Picture the surface first: a patch built almost wholly from helices, where leucine, valine, methionine, phenylalanine and tryptophan side chains sit among arginines and acids. It belongs to an ESAT-6-like protein from Allokutzneria, and the sequence shown may be only one domain of it. The binder that covers this patch is a nanobody, a single antibody domain that reaches its target mostly through three loops, CDR1, CDR2 and CDR3. Every structure and every verdict below is computed, and no laboratory measurement stands behind any of them.

Target sequence: MTQYEVNAEAMGKASVDVARVRDQLVGQLNSLRGQLEPLQGQWKGEASKAFQTLMRSWGEQTLKLNNALGVISDQLGQSGKSYIRREQQATEGMSSIRAGLEGL

Starting binder sequence: QVQLQESGGGLVQAGDSLRLSCAASGRDFDLLLFGWFRQAPGKEREFVAASGSKTKYADSVKGRFTISRNNAKNTVYLQMNSLKPEDTAVYYCVAYLILNLGPPDDWDEYDYWGQGTQVTVSS

Predicted structure:
């Protein structure tokens, strides 16, 4: 396996790993919500309202993080494919030059 | 970021069933919980149903309406059975963040709204 094939495989693996981290984050957030939601009706007052405001703000930042992780995963997958194509084109170009020289 | 598009509305007769669909776009479907509101002519927006740790229904639709979702299709449904003329309204798909605790009753606590689909139930 050539160095550029190793690099492209690493980018592909990183893409999958980022997607898995995103899925784990979503699962953990759902679990947290399930643990906290039953408390909503039993906990009242100014501290409870402040906590709900913080949870809403955190939810908004989590949307941004989830989107960013998705973009990063996509970019790593595409970069790996583009890297392989460029290296293969350069290798094929050199082989064509070599074959032309040998014909002389 | 999140776009919601309802479909499946129409004119039906009392006693009929109808299923509304809501297609959600974007990566955020798994971070959202969904609900439905409706607005009859000349009335304020009325809570219909929403998901959370427990699914919540308005008393006027309990036992007749069912909210569900298909995560593979990024789609939310409202199955409406035993329709009555008083169910006539524009139905809106709505969403709120998974970290917002409990489905709110108030329309102004939902950040994401579709354009609505008309349901008309004739006698």
């Amino acid at each position: 396996m050539t160095q550029y094939e190793v690099n492209a495989e690493a980018m592909g693996k990183a893409s999958v790993d980022v997607a898995r981290v995103r899925d784990q984050l979503v699962g953990q957030l759902n679990s947290l919500r399930g643990q906290l939601e039953p408390l909503q009706g039993q906990w009242k007052g100014e501290a409870s309202k402040a906590f709900q405001t913080l949870m809403r703000s955190w939810g908004e930042q989590t949307l941004k993080l989830n989107n960013a992780l998705g973009v990063i995963s996509d970019q790593l997958g595409q970069s790996g494919k583009s890297y392989i194509r460029r290296e293969q084109q350069a290798t094929e170009g050199m082989s064509s030059i070599r074959a032309g020289l040998e014909g002389l | 970021q999140v776009q919601l598009q309802e479909s499946g509305g129409g004119l039906v007769q009392a006693g009929d069933s109808l299923r509304l669909s809501c297609a959600a776009s974007g990566r955020d479907f798994d971070l959202l919980l969904f609900g439905w509101f409706r607005q009859a002519p000349g009335k304020e927006r009325e809570f219909v149903a929403a998901s959370g740790s427990k699914t919540k229904y308005a008393d006027s639709v309990k036992g007749r309406f069912t909210i569900s979702r298909n995560n593979a299709k990024n789609t939310v449904y409202l199955q409406m059975n035993s329709l009555k003329p008083e169910d006539t309204a524009v139905y809106y798909c709505v969403a709120y963040l998974i970290l917002n605790l409990g489905p709110p009753d108030d329309w102004d606590e939902y950040d994401y709204w579709g354009q609505g689909t008309q349901v008309t139930v004739s006698s």

Residues are counted straight along each chain, not by an antibody numbering scheme. An edit such as L31K means that the binder's Leu31 becomes lysine.

How does the starting binder sit in its model? In CDR1, the binder's Arg27 forms a salt bridge with the target's Asp74 and hydrogen-bonds to Asn67, while Leu31 lies against the target's Val26, Thr62, Leu63 and Asn66. In CDR2, Ser53 hydrogen-bonds to the target's Glu37. CDR3 brings a run of oily side chains: Leu97 near Gly59, Glu60 and Leu63; Ile98 near Leu29, Asn30 and Arg33; Leu99 near Leu29, Met55, Trp58 and Gly59; and Leu101 near Leu36, Glu37, Gln40 and Phe51. This is the first parent, and each trial is judged against the parent of the moment.

Begin with CDR1. Would the L31K variant be preferred over the parent for engaging the target?

Prediction: no, the parent binds better. Leu31 touches the target's Val26, Thr62, Leu63 and Asn66, and the model cannot settle Lys31 into any dependable position. A likely reason is that a charged side chain is a poor match for a spot lined largely by oily ones. The parent keeps Leu31.

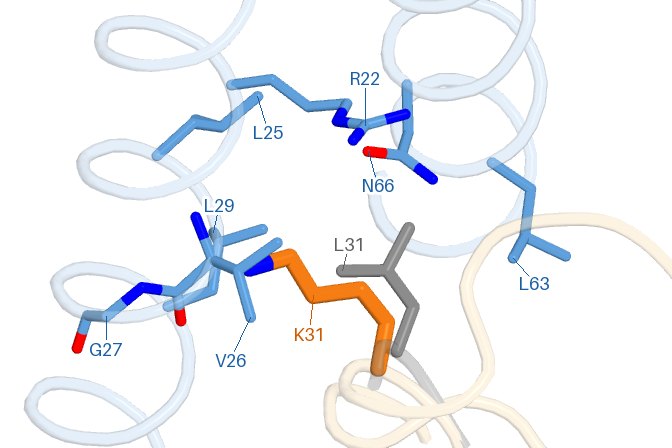
The L31K substitution laid onto the parent's pose, with the old leucine in gray, the new lysine in orange and target residues including Val26, Leu29, Leu63 and Asn66 in blue. These views use one predicted model apiece and draw its polar contacts as dashes; only those that persist from model to model count as bonds in the text.

Now one change in CDR1 and one in CDR3. True or false: L33H together with I98V would boost the binder's affinity for the target.

Prediction: false; affinity stays about level. Leu33 rests on the target's Arg33, and His33 finds no lasting partner. Val98 keeps its backbone hydrogen bond to Arg33 but loses the packing that Ile98 has on Leu29, Asn30 and Arg33. Elsewhere the binder's Arg27 gives up its salt bridge with Asp74 and gains packing on Asn66 and Leu69. Perhaps these gains and losses offset each other. Neither substitution is carried forward.

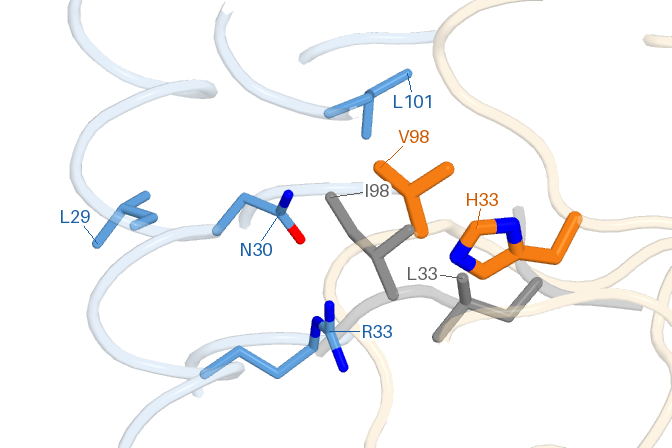
The L33H and I98V substitutions, drawn with the target's Leu29, Asn30 and Arg33.

Stay in CDR3, where two residues become proline. Should we prioritize L97P with W107P when choosing which binders to make?

Prediction: yes, prioritize the pair; binding rises. Pro97 still packs on the target's Gly59 and Leu63, though it drops Leu97's contact with Glu60. Residue 107 has no steady contact either as tryptophan or as proline. Around them, the binder's Leu32 now reaches Leu63 and Leu101 reaches Met55. The contacts do not show which proline matters, or why. Both are carried forward into a new parent.

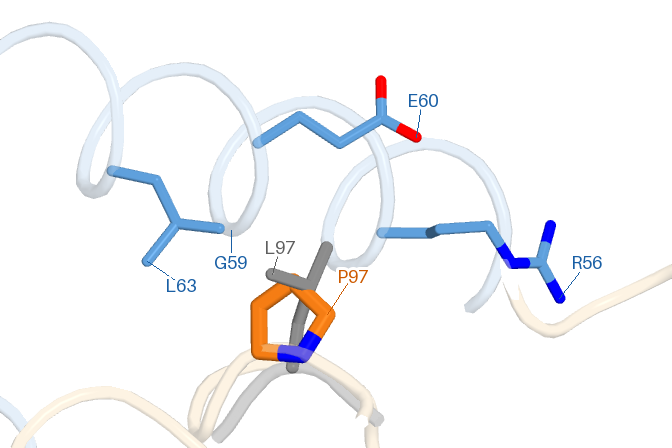
The L97P substitution beside the target's Arg56, Gly59, Glu60 and Leu63.

The next pair spans CDR1 and CDR3. Would D30A plus L101S be a gain or a loss for binding to the target?

Prediction: a loss, and a large one. In the parent, Asp30 packs on the target's Val26, while Leu101 packs on Leu36, Phe51 and Met55 and its backbone hydrogen-bonds to Gln40. In the variant, neither new residue has a position the model can vouch for. Serine is small and polar, so it probably cannot replace leucine's oily contacts, but the trial does not separate the two changes. The parent stands.

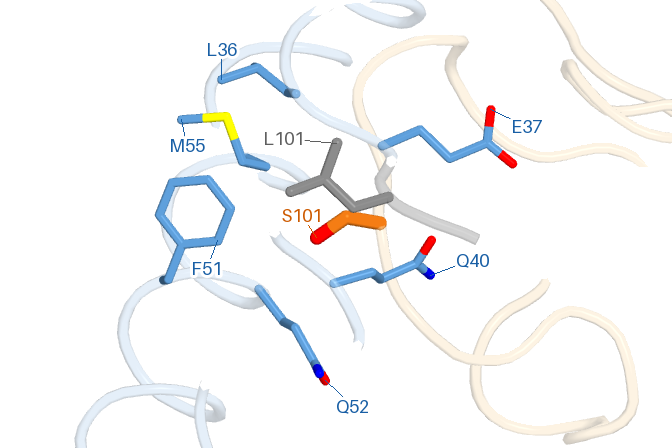
The L101S substitution, with the target's Leu36, Gln40, Phe51 and Met55 nearby.

Return to position 31, this time with a partner in CDR3. Would the variant carrying L31R and L99F be preferred over the parent for engaging the target?

Prediction: no; the parent binds far better. Leu31 sits against the target's Val26, Leu63 and Asn66, and Leu99 against Leu29, Met55, Trp58 and Gly59. Once replaced, both positions lose any reliable placement. Arginine, like lysine before it, brings charge to an oily spot, which may be part of the trouble; phenylalanine's share cannot be told apart. Neither change is kept.

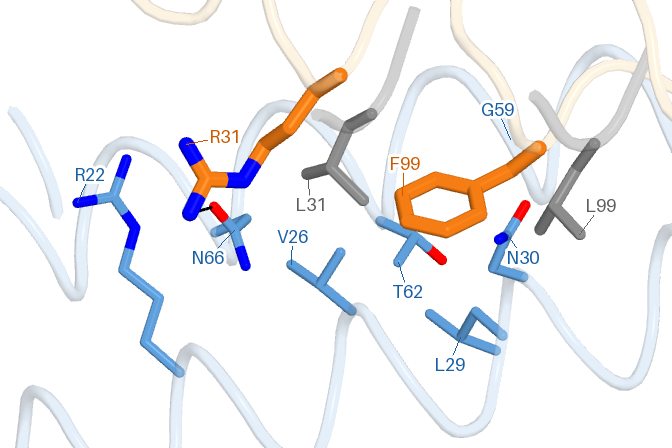
The L31R and L99F substitutions among the target's Val26, Leu29, Gly59 and Asn66.

Consider two more neighbors of the target's arginines. True or false: L33N with N100G would boost the binder's affinity for the target.

Prediction: false; affinity goes down. Leu33 in CDR1 packs on the target's Arg33, and Asn100 in CDR3 packs on Arg56. The model gives neither replacement a trustworthy pose. Glycine has no side chain with which to cover Arg56, a plausible contribution, though the loss belongs to the pair. The parent is unchanged.

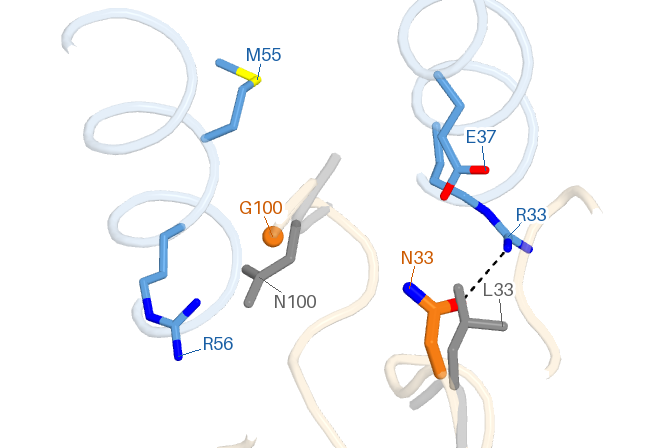
The L33N and N100G substitutions near the target's Arg33, Glu37, Met55 and Arg56.

Over to CDR2, for the smallest of changes: one extra methyl group. Should we prioritize S53T when choosing which binders to make?

Prediction: yes, prioritize it; binding rises. Thr53 does everything Ser53 does, packing on the target's Glu37 and hydrogen-bonding to it through both side chain and backbone. In CDR3, Asn100 gains a backbone hydrogen bond to Arg33 and Leu101 packs on Arg33, while Asp30 loses Val26 and Leu101 loses Met55. Threonine's extra bulk, added without giving up its hydroxyl, may help, but the contacts at position 53 itself look the same. Thr53 joins the parent.

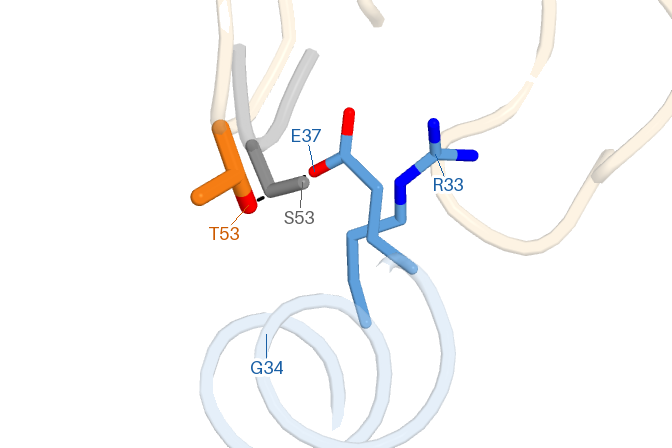
The S53T substitution facing the target's Arg33, Gly34 and Glu37.

Position 31 again, now without any charge. Would L31T be a gain or a loss for binding to the target?

Prediction: a loss, and a large one. Leu31 packs on the target's Val26, Leu29, Leu63 and Asn66; Thr31 keeps only Asn66. The binder's Asp30 does pick up a salt bridge with Arg22, but it also comes close to the like-charged Asp23. Arg27 loses hydrogen bonds to Asn66 and Asn67, and Asp28 loses one to Asn66. Threonine is smaller and more polar than leucine, which probably leaves the oily contacts unfilled. Leu31 stays in the parent.

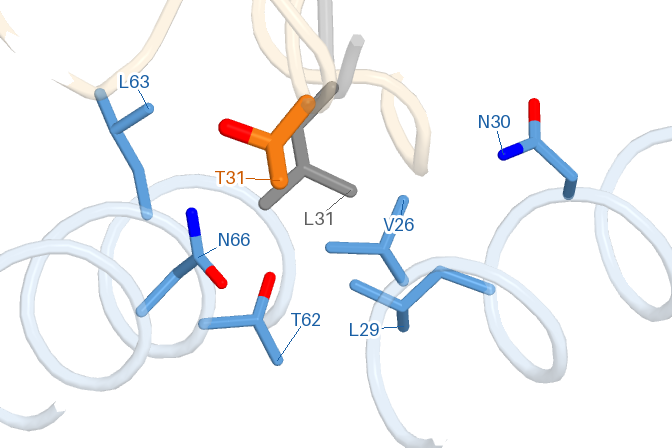
The L31T substitution with the target's Val26, Leu29, Leu63 and Asn66.

What if a CDR3 residue beside an arginine is given the opposite charge? Would the I98E variant be preferred over the parent for engaging the target?

Prediction: no, the parent binds better. Glu98 does form a salt bridge with the target's Arg33. In exchange it loses packing on Asn30 and the backbone hydrogen bond to Arg33 that Ile98 makes. Thr53 and Asn100 each lose a backbone hydrogen bond as well, to Glu37 and Arg33 respectively. It seems that one matched charge does not pay for what an oily side chain supplies here. Ile98 remains.

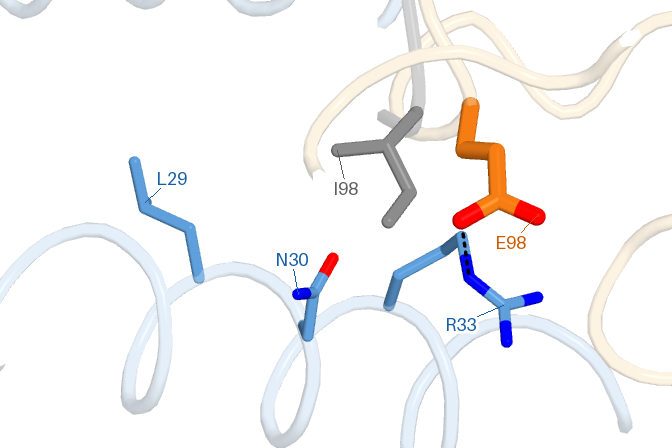
The I98E substitution beside the target's Leu29, Asn30 and Arg33.

Next, two residues are trimmed. True or false: D28G with N100S would boost the binder's affinity for the target.

Prediction: false; affinity goes down. Asp28 in CDR1 packs on the target's Leu63 and hydrogen-bonds to Asn66, whereas Gly28 has only fleeting contact with either. In CDR3, Ser100 keeps the backbone hydrogen bond to Arg33 but loses Asn100's packing on Arg56. Both new residues are smaller, so lost side-chain contact is a reasonable suspect, shared between them. The parent holds.

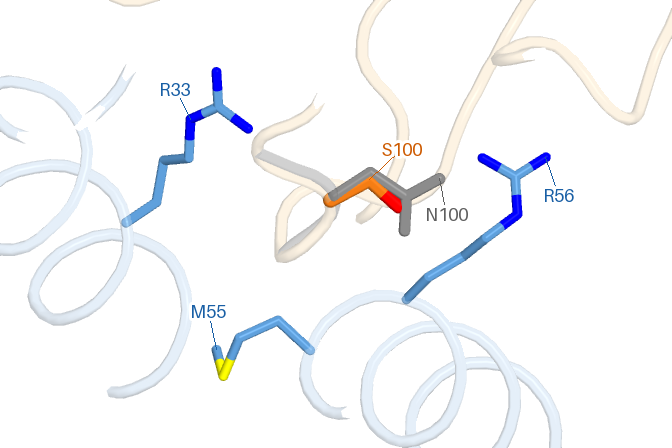
The N100S substitution near the target's Arg33, Met55 and Arg56.

Now the reverse: two large aromatic residues. Should we prioritize T53Y with N100W when choosing which binders to make?

Prediction: no, deprioritize the pair; binding falls. Tyr53 still packs on the target's Glu37 but loses both of Thr53's hydrogen bonds to it. Trp100 packs on Arg56 and Glu60, and its side chain hydrogen-bonds to the backbone of Arg56, yet the backbone hydrogen bond to Arg33 disappears. Ile98 loses its own backbone bond to Arg33 too. The added bulk may disturb these bonds, though which residue is responsible stays open. Thr53 and Asn100 are retained.

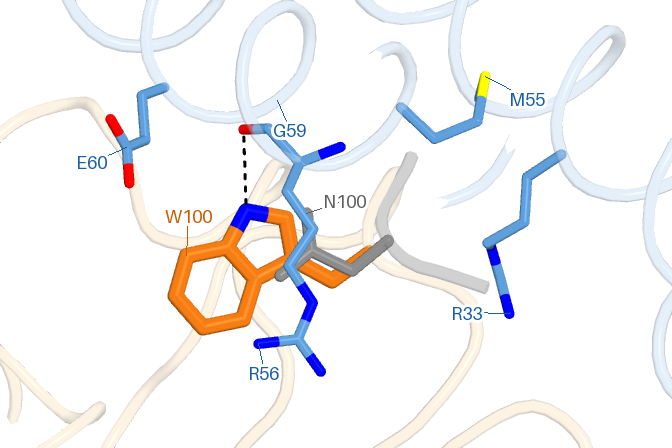
The N100W substitution with the target's Arg33, Arg56, Gly59 and Glu60.

Two substitutions later in CDR3 follow. Would G102S plus Y112R be a gain or a loss for binding to the target?

Prediction: neither one; binding stays about level. Ser102 repeats Gly102's backbone hydrogen bond to the target's Gln40. Tyr112 packs on Leu63, while Arg112 forms a salt bridge with Glu60 instead. One kind of contact perhaps stands in for the other. With no clear advantage, the parent keeps Gly102 and Tyr112.

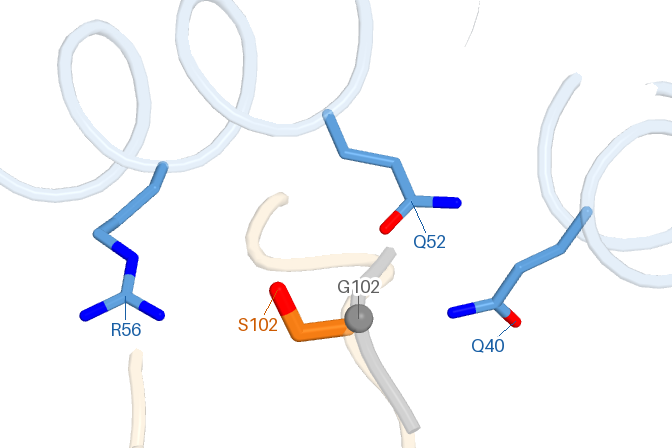
The G102S substitution, shown with the target's Gln40, Gln52 and Arg56.

Back to CDR1, for another pair. Would the variant carrying D28Q and L31I be preferred over the parent for engaging the target?

Prediction: no; neither binds clearly better. Gln28 keeps Asp28's packing on the target's Leu63 and its hydrogen bond to Asn66, and its side chain adds one to the backbone of Leu63. Ile31 still packs on Val26, Leu63 and Asn66, losing only Leu29. Both replacements resemble what they replace, one polar and one oily, which fits a level result. Neither is carried forward.

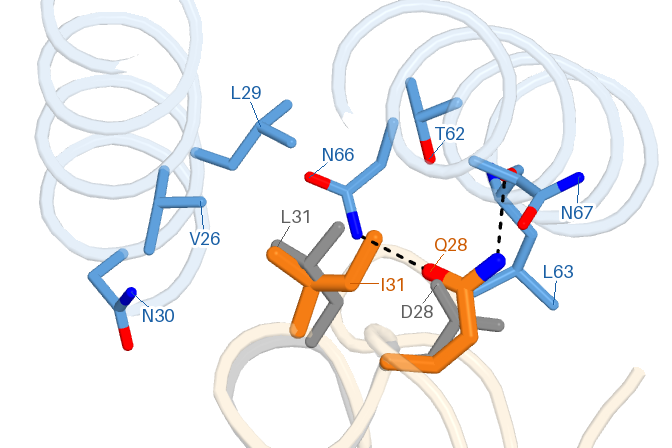
The D28Q and L31I substitutions with the target's Val26, Leu29, Leu63 and Asn66.

Suppose position 28 turns oily and nothing else changes. True or false: D28V would boost the binder's affinity for the target.

Prediction: false; affinity goes down. Val28 packs on the target's Leu63 and Asn67 but loses Asp28's hydrogen bond to Asn66. The neighboring Arg27 also loses its backbone hydrogen bond to Asn66. Valine's side chain cannot hydrogen-bond, a likely part of the cost. Asp28 stays.

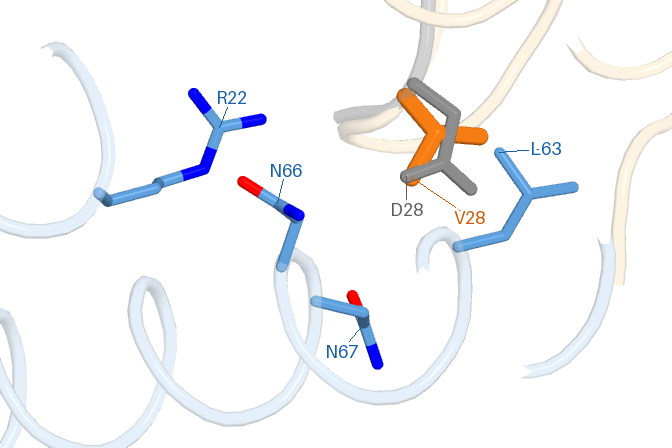
The D28V substitution beside the target's Arg22, Leu63, Asn66 and Asn67.

Here is a useful test: undo one of the two prolines and leave the other. Should we prioritize P97L when choosing which binders to make?

Prediction: no, deprioritize it; binding falls by a large margin. Oddly, Leu97 touches more than Pro97 does, adding the target's Glu60 to Gly59 and Leu63. Farther off, Arg27 loses its hydrogen bond to Asn67, Asp30 its backbone bond to Asn30, and Leu31 its packing on Leu29. The contacts at position 97 do not explain the drop. The trial does show that, in this parent, Pro97 matters by itself, and it is kept.

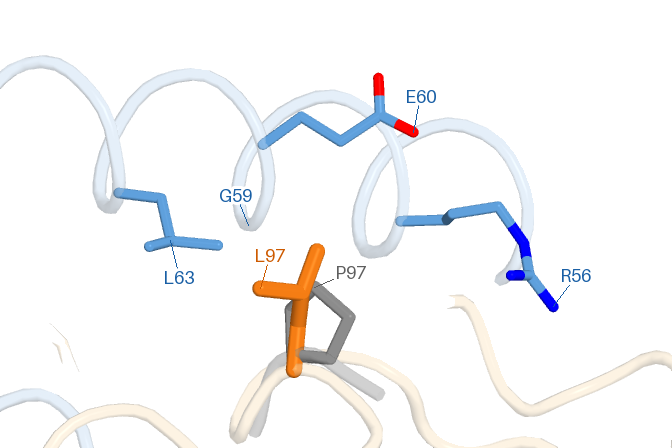
The P97L substitution near the target's Arg56, Gly59, Glu60 and Leu63.

One substitution in CDR2 now meets one in CDR3. Would G52S with L99V be a gain or a loss for binding to the target?

Prediction: a loss. Ser52 gains a hydrogen bond to the target's Glu37, which Gly52 hardly meets. Leu99 packs on Leu32, Met55, Trp58 and Gly59; Val99 holds Met55 and Trp58, picks up Leu29 and gives up Leu32 and Gly59. Valine is oily but shorter, so it may fill this spot less well, though the pair shares the verdict. The parent is untouched.

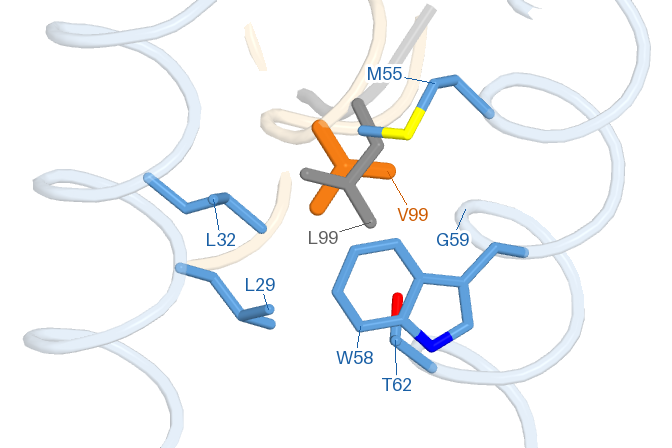
The L99V substitution among the target's Leu29, Leu32, Met55 and Trp58.

Does a proline at the edge of the contact matter? Would the P104V variant be preferred over the parent for engaging the target?

Prediction: no; neither binds clearly better. Pro104 in CDR3 only grazes the target's Gln40, and Val104 only grazes Arg33. Some packing does vanish elsewhere: Leu33 on Arg33, Thr53 on Glu37 and Leu99 on Gly59. A side chain with so little contact probably has little to lose. Pro104 remains.

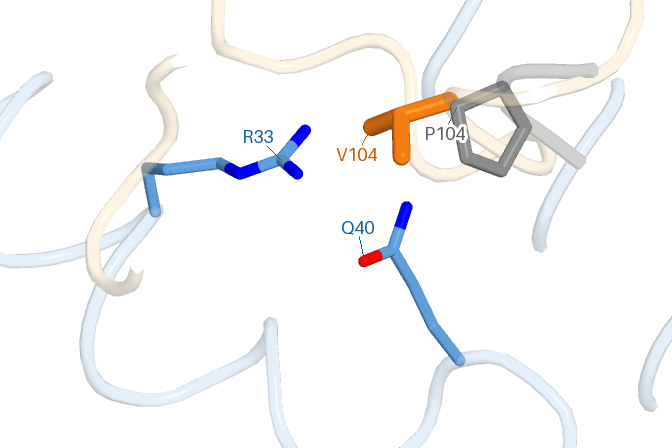
The P104V substitution with the target's Arg33 and Gln40.

Two oily CDR3 residues now trade for oily relatives. True or false: I98V with L101I would boost the binder's affinity for the target.

Prediction: true, affinity goes up. Val98 keeps the backbone hydrogen bond to the target's Arg33 and packs on Leu29 and Arg33, where Ile98 packs on Asn30 and Arg33. Leu101 packs on Arg33, Leu36 and Phe51 with a backbone hydrogen bond to Gln40; Ile101 gives up that bond and packs on Leu39, Phe51 and Gln52. Lys54 gains a backbone hydrogen bond to Glu37, and Pro104 packs on Gln40. A different oily shape may suit the site better, but the credit is shared. Both substitutions enter the parent.

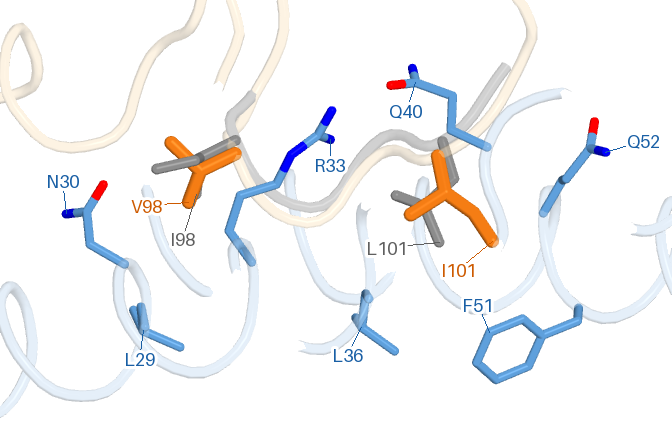
The I98V and L101I substitutions with the target's Leu29, Arg33, Phe51 and Gln52.

In CDR1 once more, remove a charged side chain altogether. Should we prioritize D30G when choosing which binders to make?

Prediction: no particular reason; binding is about unchanged. Asp30 meets the target's Asn30 through a backbone hydrogen bond, and Gly30 makes the same one. Since that bond does not come from the side chain, losing the side chain plausibly costs little. Asp30 stays in place.

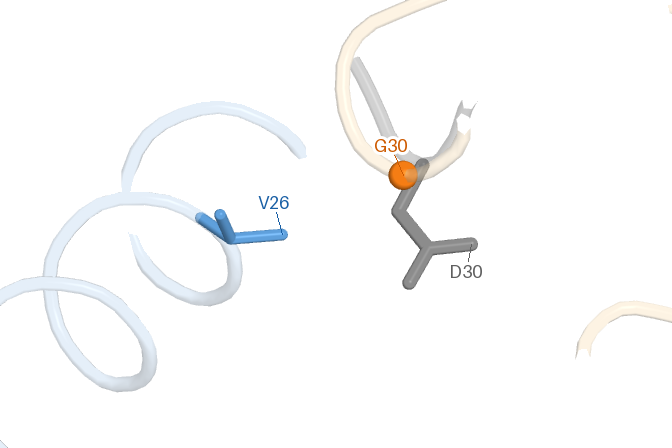
The D30G substitution, shown with the target's Val26.

The best design, then, is the starting binder with S53T, L97P, I98V, L101I and W107P. It is predicted to be far better than the start, with moderate confidence in its modelled interface.

Final binder sequence: QVQLQESGGGLVQAGDSLRLSCAASGRDFDLLLFGWFRQAPGKEREFVAASGTKTKYADSVKGRFTISRNNAKNTVYLQMNSLKPEDTAVYYCVAYPVLNIGPPDDPDEYDYWGQGTQVTVSS

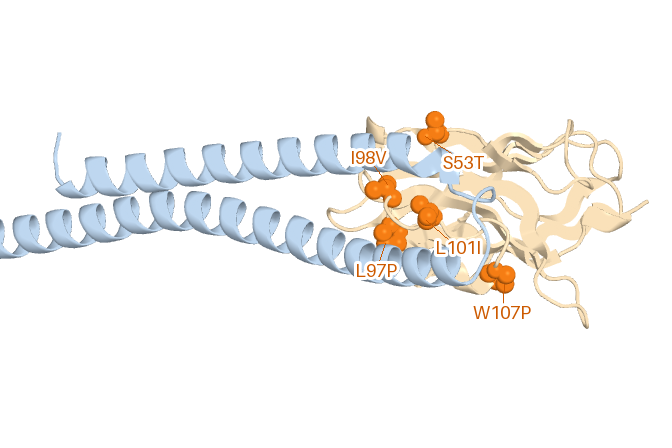
The whole final complex, with the target in pale blue, the binder in pale orange and the side chains that differ from the start as orange spheres.

So what does this target want from a binder? The predictions favor an oily side chain at position 31, against the target's Val26, Leu29 and Leu63. Lysine and threonine each lose there alone, arginine loses in a pair, and isoleucine holds level in a pair. Position 28 favors a polar side chain that can hydrogen-bond to Asn66: valine loses alone and glycine in a pair, while glutamine is level in a pair. Arg27, never varied, keeps its salt bridge with Asp74 in the final model.

In CDR2, threonine at 53 is favored over serine beside Glu37, and tyrosine appears only in a losing pair. In CDR3, proline at 97 is strongly favored over leucine, for reasons the contacts leave unexplained; the effect of proline at 107 is unresolved. Position 98 favors an oily residue near Arg33 over glutamate, despite the salt bridge glutamate makes. Leucine at 99 and isoleucine at 101 look suitable for the oily ground around Met55, Trp58 and Phe51, but every test of those two positions came in a pair.

The predictions advise against putting charge at 31 or 98, or a small polar residue at 31. They seem relaxed about the side chains at 30 and 104. Asn100 is best left alone for now, since glycine, serine and tryptophan there all sit in losing pairs, though none is tested by itself.